The starting design is a 64-residue minibinder that lays its second and third helices against a Rap1a immunity protein domain-containing protein from Gammaproteobacteria. The structures and binding outcomes described here are all computed, not measured.

Target: MKVSKVILIVGMFFLFTNQVNALSVSNYKKLKKDDFSILKTHVNGVGQGIGWGNTLVENRLKQKLYCSPQKIALNAGNFITIIDTEIESGNWENTDPIELILIIGLEKTFPCE

Starting binder: QSYRDLNFDSEKDREAYVYVSEKLEAEGATEADLELLFEILVSAKDEEVRAAVMRLLEKGYEQQ

Backbone model:
């Protein structure tokens, strides 16, 4: 009886821990089709977080991952455009995380030179 | 300066650039107009096109 209850509780725990923290290309495409508002919220949070990380790295190490103008306030639509263009390049798999794709796309869109 | 000398990837991109440039001078660009320019920026290969589009985007964001 107690062993079967422990198995049930452990099983429920595994269901929660198996959730993907990063958004795959395949799930990104699904959200873009089915739940675009949710996609925009996720991508904006990721993109703004990357932006603050880039600022902090510049302040501490005097180097940036990418060099966007301060006057251009990047938004969810901009991040989606970058992700879509990078996915279209054909160098990514359906299991690849779009968060990494966005970082690479930002570097390509805004090279530091 | 002269958009005719810029090597846009397509004539569609040139027309969009000109449209938004003229709209900025007349009445200001919309968010959709700026998103259109951003699409050109992300995919453009020519460095002079990229620089021109970037400057126009900066101008548009300053007027927001």
């Amino acid at each position: 009886m107690k062993v079967s209850k422990v198995i049930l509780i452990v099983g429920m725990f595994f269901l929660f821990t198996n959730q993907v923290n990063a958004l795959s290309v395949s799930n990104y495409k699904k959200l873009k089709k089915d739940d675009f508002s949710i996609l925009k919220t996720h991508v904006n949070g990721v993109g703004q977080g990357i932006g603050w990380g880039n600022t902090l790295v510049e302040n501490r190490l005097k180097q940036k991952l990418y060099c966007s103008p301060q006057k251009i306030a990047l938004n969810a639509g901009n991040f989606i455009t970058i992700i879509d263009t990078e996915i279209e390049s054909g160098n990514w798999e359906n299991t690849d995380p779009i968060e990494l794709i966005l970082i690479i796309g930002l570097e390509k869109t805004f090279p530091c030179e | 300066q002269s958009y005719r000398d810029l090597n846009f990837d397509s004539e569609k991109d040139r027309e969009a650039y000109v449209y938004v440039s003229e709209k900025l001078e007349a009445e200001g660009a919309t968010e959709a107009d700026l998103e259109l320019l951003f699409e050109i920026l992300v995919s453009a290969k020519d460095e002079e096109v990229r620089a021109a589009v970037m400057r126009l985007l900066e101008k548009g964001y300053e007027q927001q």

On binder helix 2, F38 sits among target residues L74, N78, T81, I82 and F110, with binder E39, L41 and V42 packing nearby. On binder helix 3, M54, L57, E58, Y61 and E62 cover the target loop around I72, while R50 hydrogen-bonds to the backbone of target T109. Each trial mutates the incumbent, the best binder so far.

Trial 1 combines F38Y, in the target patch around I82, with Y61I, where tyrosine touches target I72 and A73. The variant ranks far lower and is dropped. The model cannot place it reliably. Burying a hydroxyl at 38 or losing the ring at 61 could each be responsible.

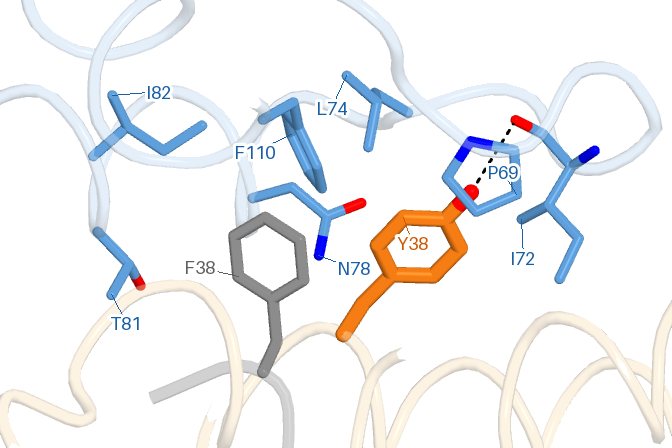
F38Y near target L74, I82 and F110, with the old side chain gray, the new one orange and target residues blue. In every panel, a dashed line is a polar contact in that particular model; a bond that most other predictions lack is treated as absent in the text.

Trial 2 makes M54L, replacing a methionine that touches target P69, I72 and F110. The ranking hardly moves, so methionine stays. Leucine reaches only P69, and binder L57 loses target I72, yet these losses carry no evident cost.

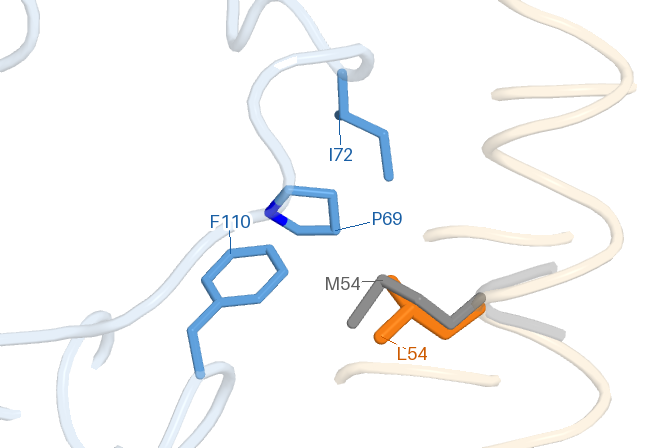
M54L beside target P69, I72 and F110.

Trial 3 pairs Y19R, at a helix 1 position without steady target contact, with L57A, which shortens a leucine resting on target I72. This design is predicted to bind better and becomes the incumbent. R19 also lacks steady contact, A57 only grazes I72, and binder L41 leaves target T109 and F110. Binder Y61 now hydrogen-bonds to target N78, which may help, but neither mutation can be credited alone.

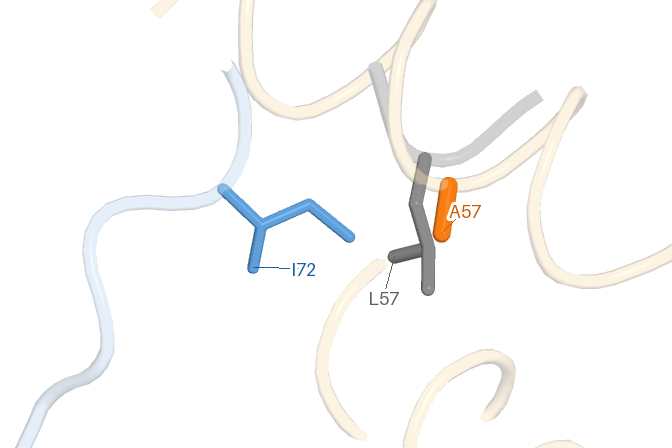
L57A beside target I72.

Trial 4 makes V42A, A57L and E62D. On the target, the valine packs against T81, I82 and T85, the alanine grazes I72, and the glutamate forms a salt bridge with K71. The calculation disfavors the combination. L57 regains I72 and D62 keeps the bridge, but A42 scarcely reaches the target and binder Y61 loses its bond to N78. Either loss could outweigh the recovered packing.

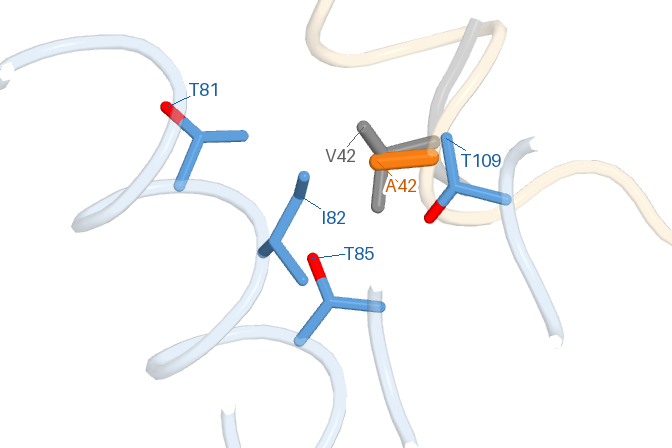
V42A near target T81, I82, T85 and T109.

Trial 5 introduces F38N, V42S and Y61Q. The first two positions share target T81 and I82, while the tyrosine contacts I72 and N78. By the model, the result is far less likely to bind. No dependable complex emerges, plausibly because smaller, polar side chains cover nonpolar surface poorly.

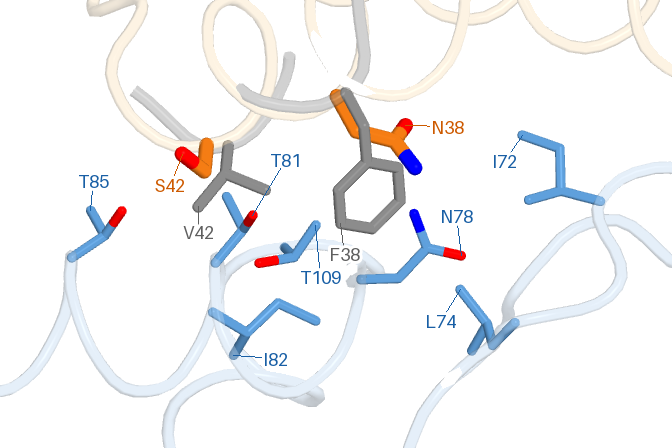
F38N and V42S, superimposed on the earlier design's pose, near target L74, T81, I82 and T85.

Trial 6 makes Y61I alone, removing the ring on target I72 and the hydrogen bond to N78. It is predicted to bind far worse, and its placement is uncertain. Branched, short and without a hydroxyl, isoleucine probably cannot do tyrosine's jobs. This mutation might have been enough to sink trial 1.

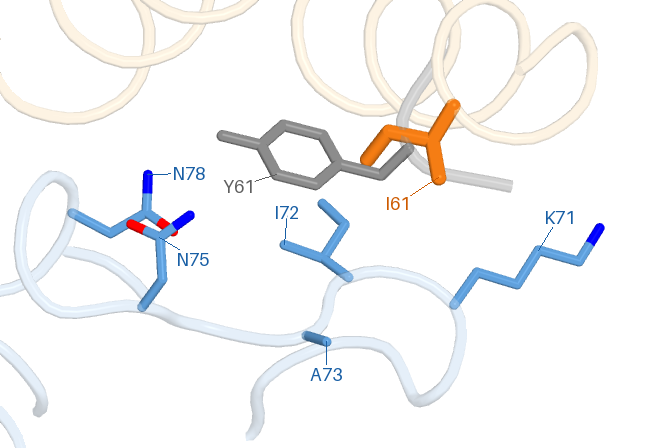
Y61I near target I72, A73 and N78.

Trial 7 joins F38Y, in the target patch lined by L74, I82 and F110, to R50Q, where arginine bonds to the target's T109 backbone. The pair is strongly disfavored by the calculation. With no trustworthy structure, we cannot tell a poorly accommodated hydroxyl from a glutamine that falls short.

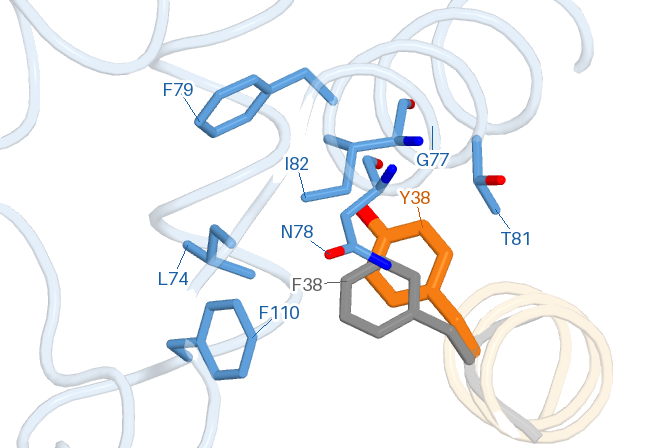
F38Y, superimposed on the earlier design's pose, among target L74, N78, I82 and F110.

Trial 8 makes R50K, exchanging the arginine at target T109 for another positive residue. It ranks higher and is carried forward. Lysine keeps the backbone hydrogen bond and also packs against T109, so its slimmer tip may fit this spot more closely.

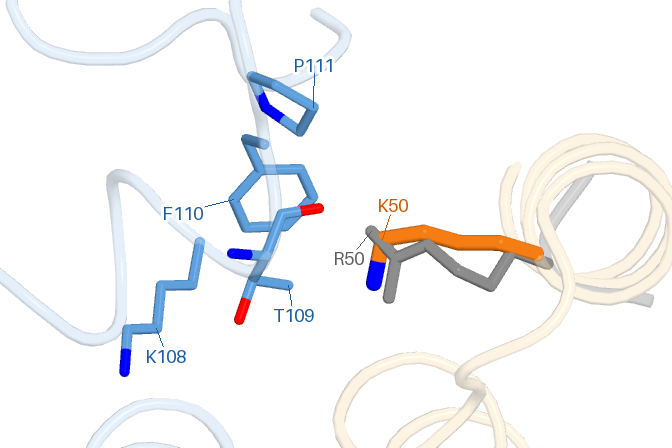
R50K beside target K108, T109, F110 and P111.

Trial 9 tries M54L in the new incumbent, where methionine touches target P69 and F110. The variant is predicted to bind worse. Leucine again holds only P69, and binder K50 loses its bond to T109. That secondary loss may explain why a mutation tolerated alongside R50 is costly here.

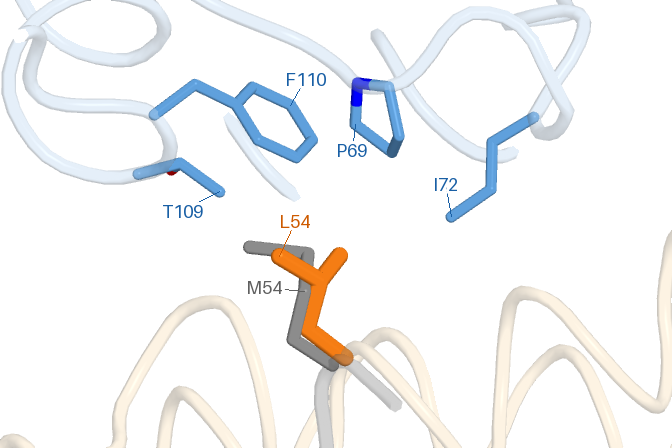
M54L near target P69, I72, T109 and F110.

Trial 10 combines F38N, K50M and E58M. The phenylalanine fills the patch around target I82, the lysine bonds to T109, and the glutamate lies on P69, K71 and I72. The design ranks far lower, with no reliable docking. Lost aromatic packing and a lost hydrogen-bond donor are plausible causes, though the mutations cannot be separated.

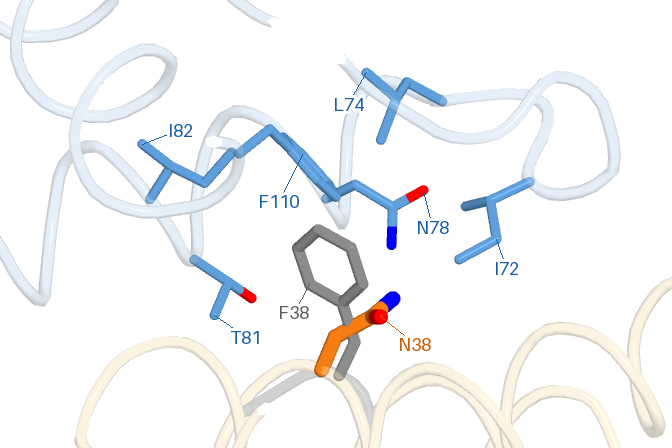
F38N, superimposed on the earlier design's pose, near target L74, I82 and F110.

Trial 11 makes only E58N, at the glutamate lying across target P69, K71 and I72. The model finds it far less likely to bind and settles on no clear arrangement. Asparagine is shorter and neutral, so it may sacrifice both packing along the loop and attraction to K71.

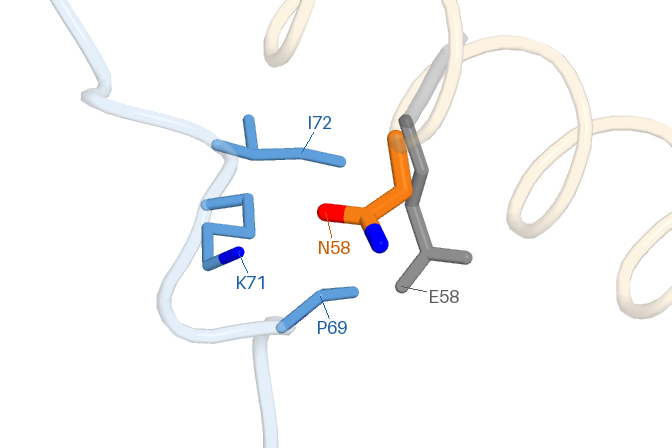
E58N beside target P69, K71 and I72.

Trial 12 introduces E39Y, S43N and A57R. The glutamate packs against target T81, while the serine and alanine just brush T85 and I72, respectively. The calculation strongly disfavors this set. Y39 and N43 make only glancing contact. R57 bonds to target N78 as binder Y61 loses that bond, and binder E58 and E62 stop packing against K71. Arginine may be displacing a more useful partner.

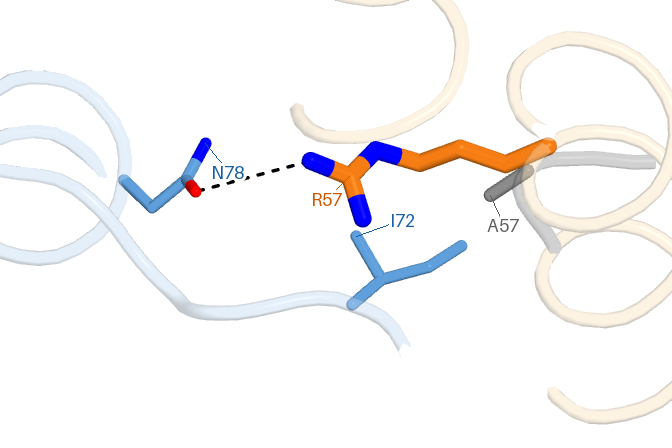
A57R near target I72 and N78.

Trial 13 makes K50Q, replacing the lysine that packs against and bonds to target T109. Predicted binding is far worse. Glutamine merely skims K108 and T109. It can donate hydrogen bonds, so the likely problem is insufficient reach.

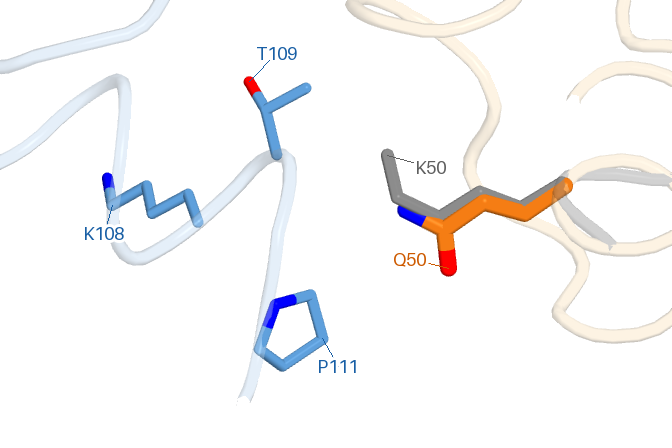
K50Q near target K108, T109 and P111.

Trial 14 makes S43Y, enlarging a serine that brushes target T85. It ranks far below the incumbent. Tyrosine packs against target T85 and E88 and hydrogen-bonds to E88, but binder K50 loses its hold on T109. The ring may shift the binder, buying new contacts at the price of a more valuable one.

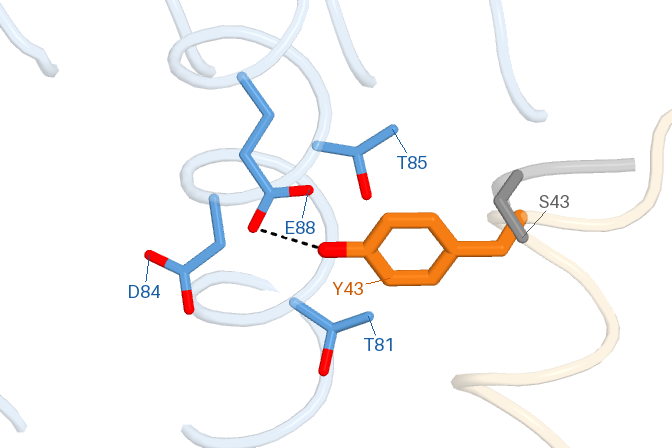
S43Y near target T81, D84, T85 and E88.

Trial 15 combines V20I, E39K and K50Y. The valine on helix 1 has no steady target contact, the glutamate rests on target T81, and the lysine bonds to T109. The calculation favors this design, which becomes the incumbent. I20 makes no steady contact, K39 keeps T81, and Y50 keeps the backbone bond. Such similar contacts do not explain the gain or identify its source.

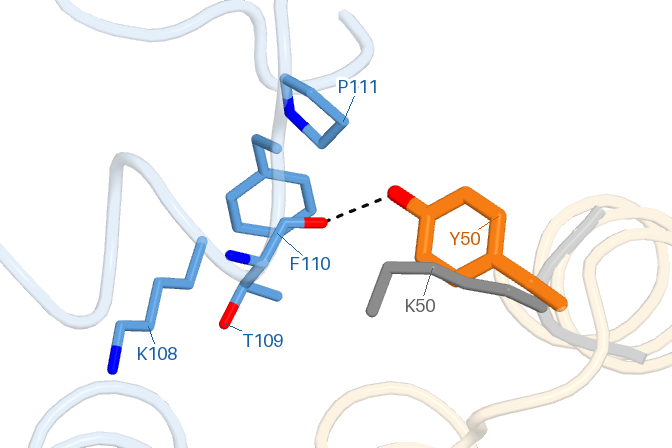
K50Y beside target K108, T109, F110 and P111.

Trial 16 makes Y50L, at the tyrosine now bonded to target T109. By the model, binding becomes far less likely. Leucine has no lasting target contact, which supports the inference that this position needs a long hydrogen-bond donor.

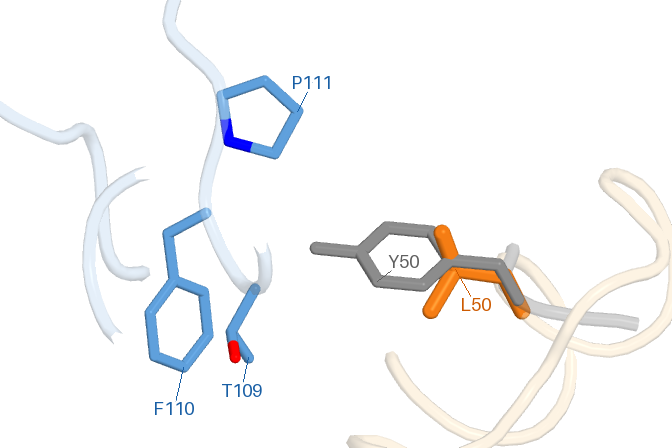
Y50L near target T109, F110 and P111.

Trial 17 brings together F38M, Y61V and E62K. The old residues contact, respectively, the target patch around I82, I72 and N78, and K71. The variant is predicted to bind far worse and cannot be positioned with confidence. Both rings are gone and a positive charge is introduced near K71, any of which could contribute.

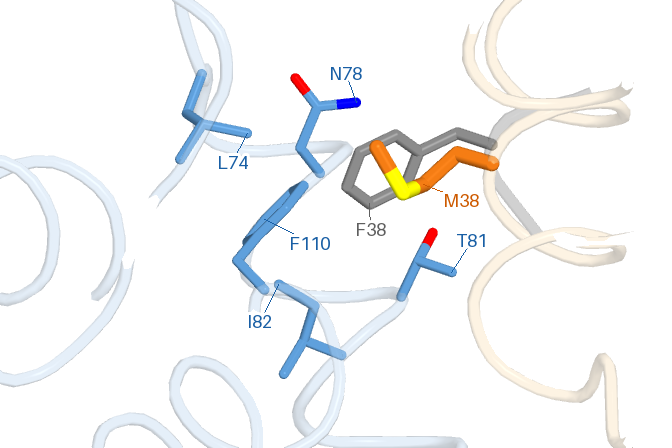
F38M, superimposed on the earlier design's pose, among target L74, N78, T81, I82 and F110.

Trial 18 makes E62D, shortening the glutamate that packs against target K71. It ranks about level, so the incumbent stays. Aspartate still reaches K71, suggesting that either acidic side chain serves.

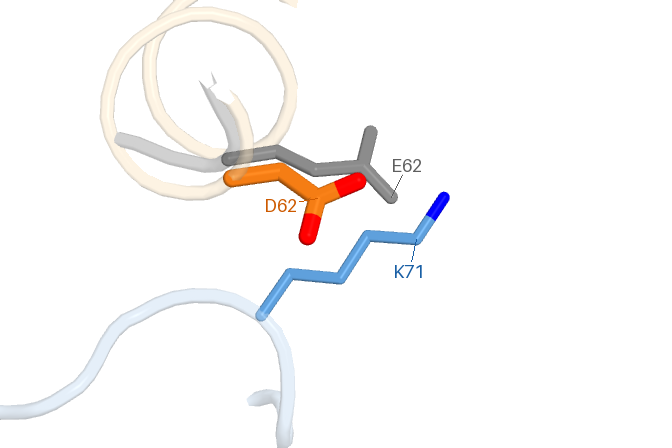
E62D beside target K71.

The best design comes from trial 15. It carries Y19R, V20I, E39K, R50Y and L57A relative to the start, ranks far higher than that design, and has a confidently predicted interface.

Final binder: QSYRDLNFDSEKDREAYVRISEKLEAEGATEADLELLFKILVSAKDEEVYAAVMRLAEKGYEQQ

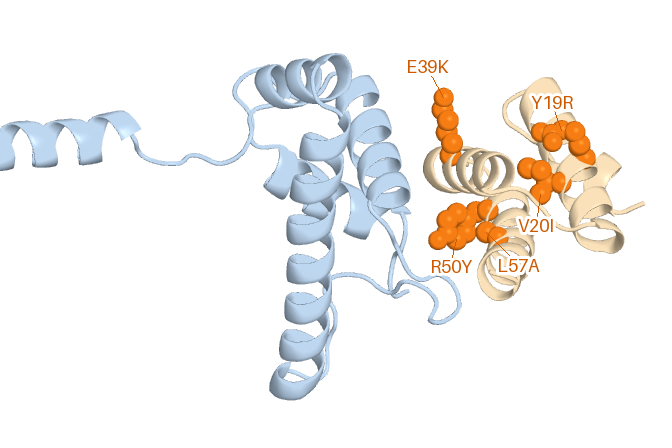
The final complex, with the target pale blue, the binder pale orange and side chains that differ from the start as orange spheres.

For this target, the predictions favor a long hydrogen-bond donor at binder position 50, able to reach the target's T109 backbone. Arginine, lysine and tyrosine all do so, whereas glutamine and leucine do not. They also favor binder Y61 against target I72 and N78, and binder E58 along the loop from P69 to I72. Methionine is the safer choice at 54, where it reaches target F110, while 62 accepts either acidic residue.

On helix 2, the favored designs keep nonpolar F38 and V42 over the target surface around I82, and the improved ones all have a small alanine at 57 on helix 3. These preferences are less certain, because those positions only change alongside others. The calculations argue against shortening the side chains at 58 and 61, placing a bulky ring at 43, and adding contacts at the expense of the hydrogen bonds to target T109 and N78.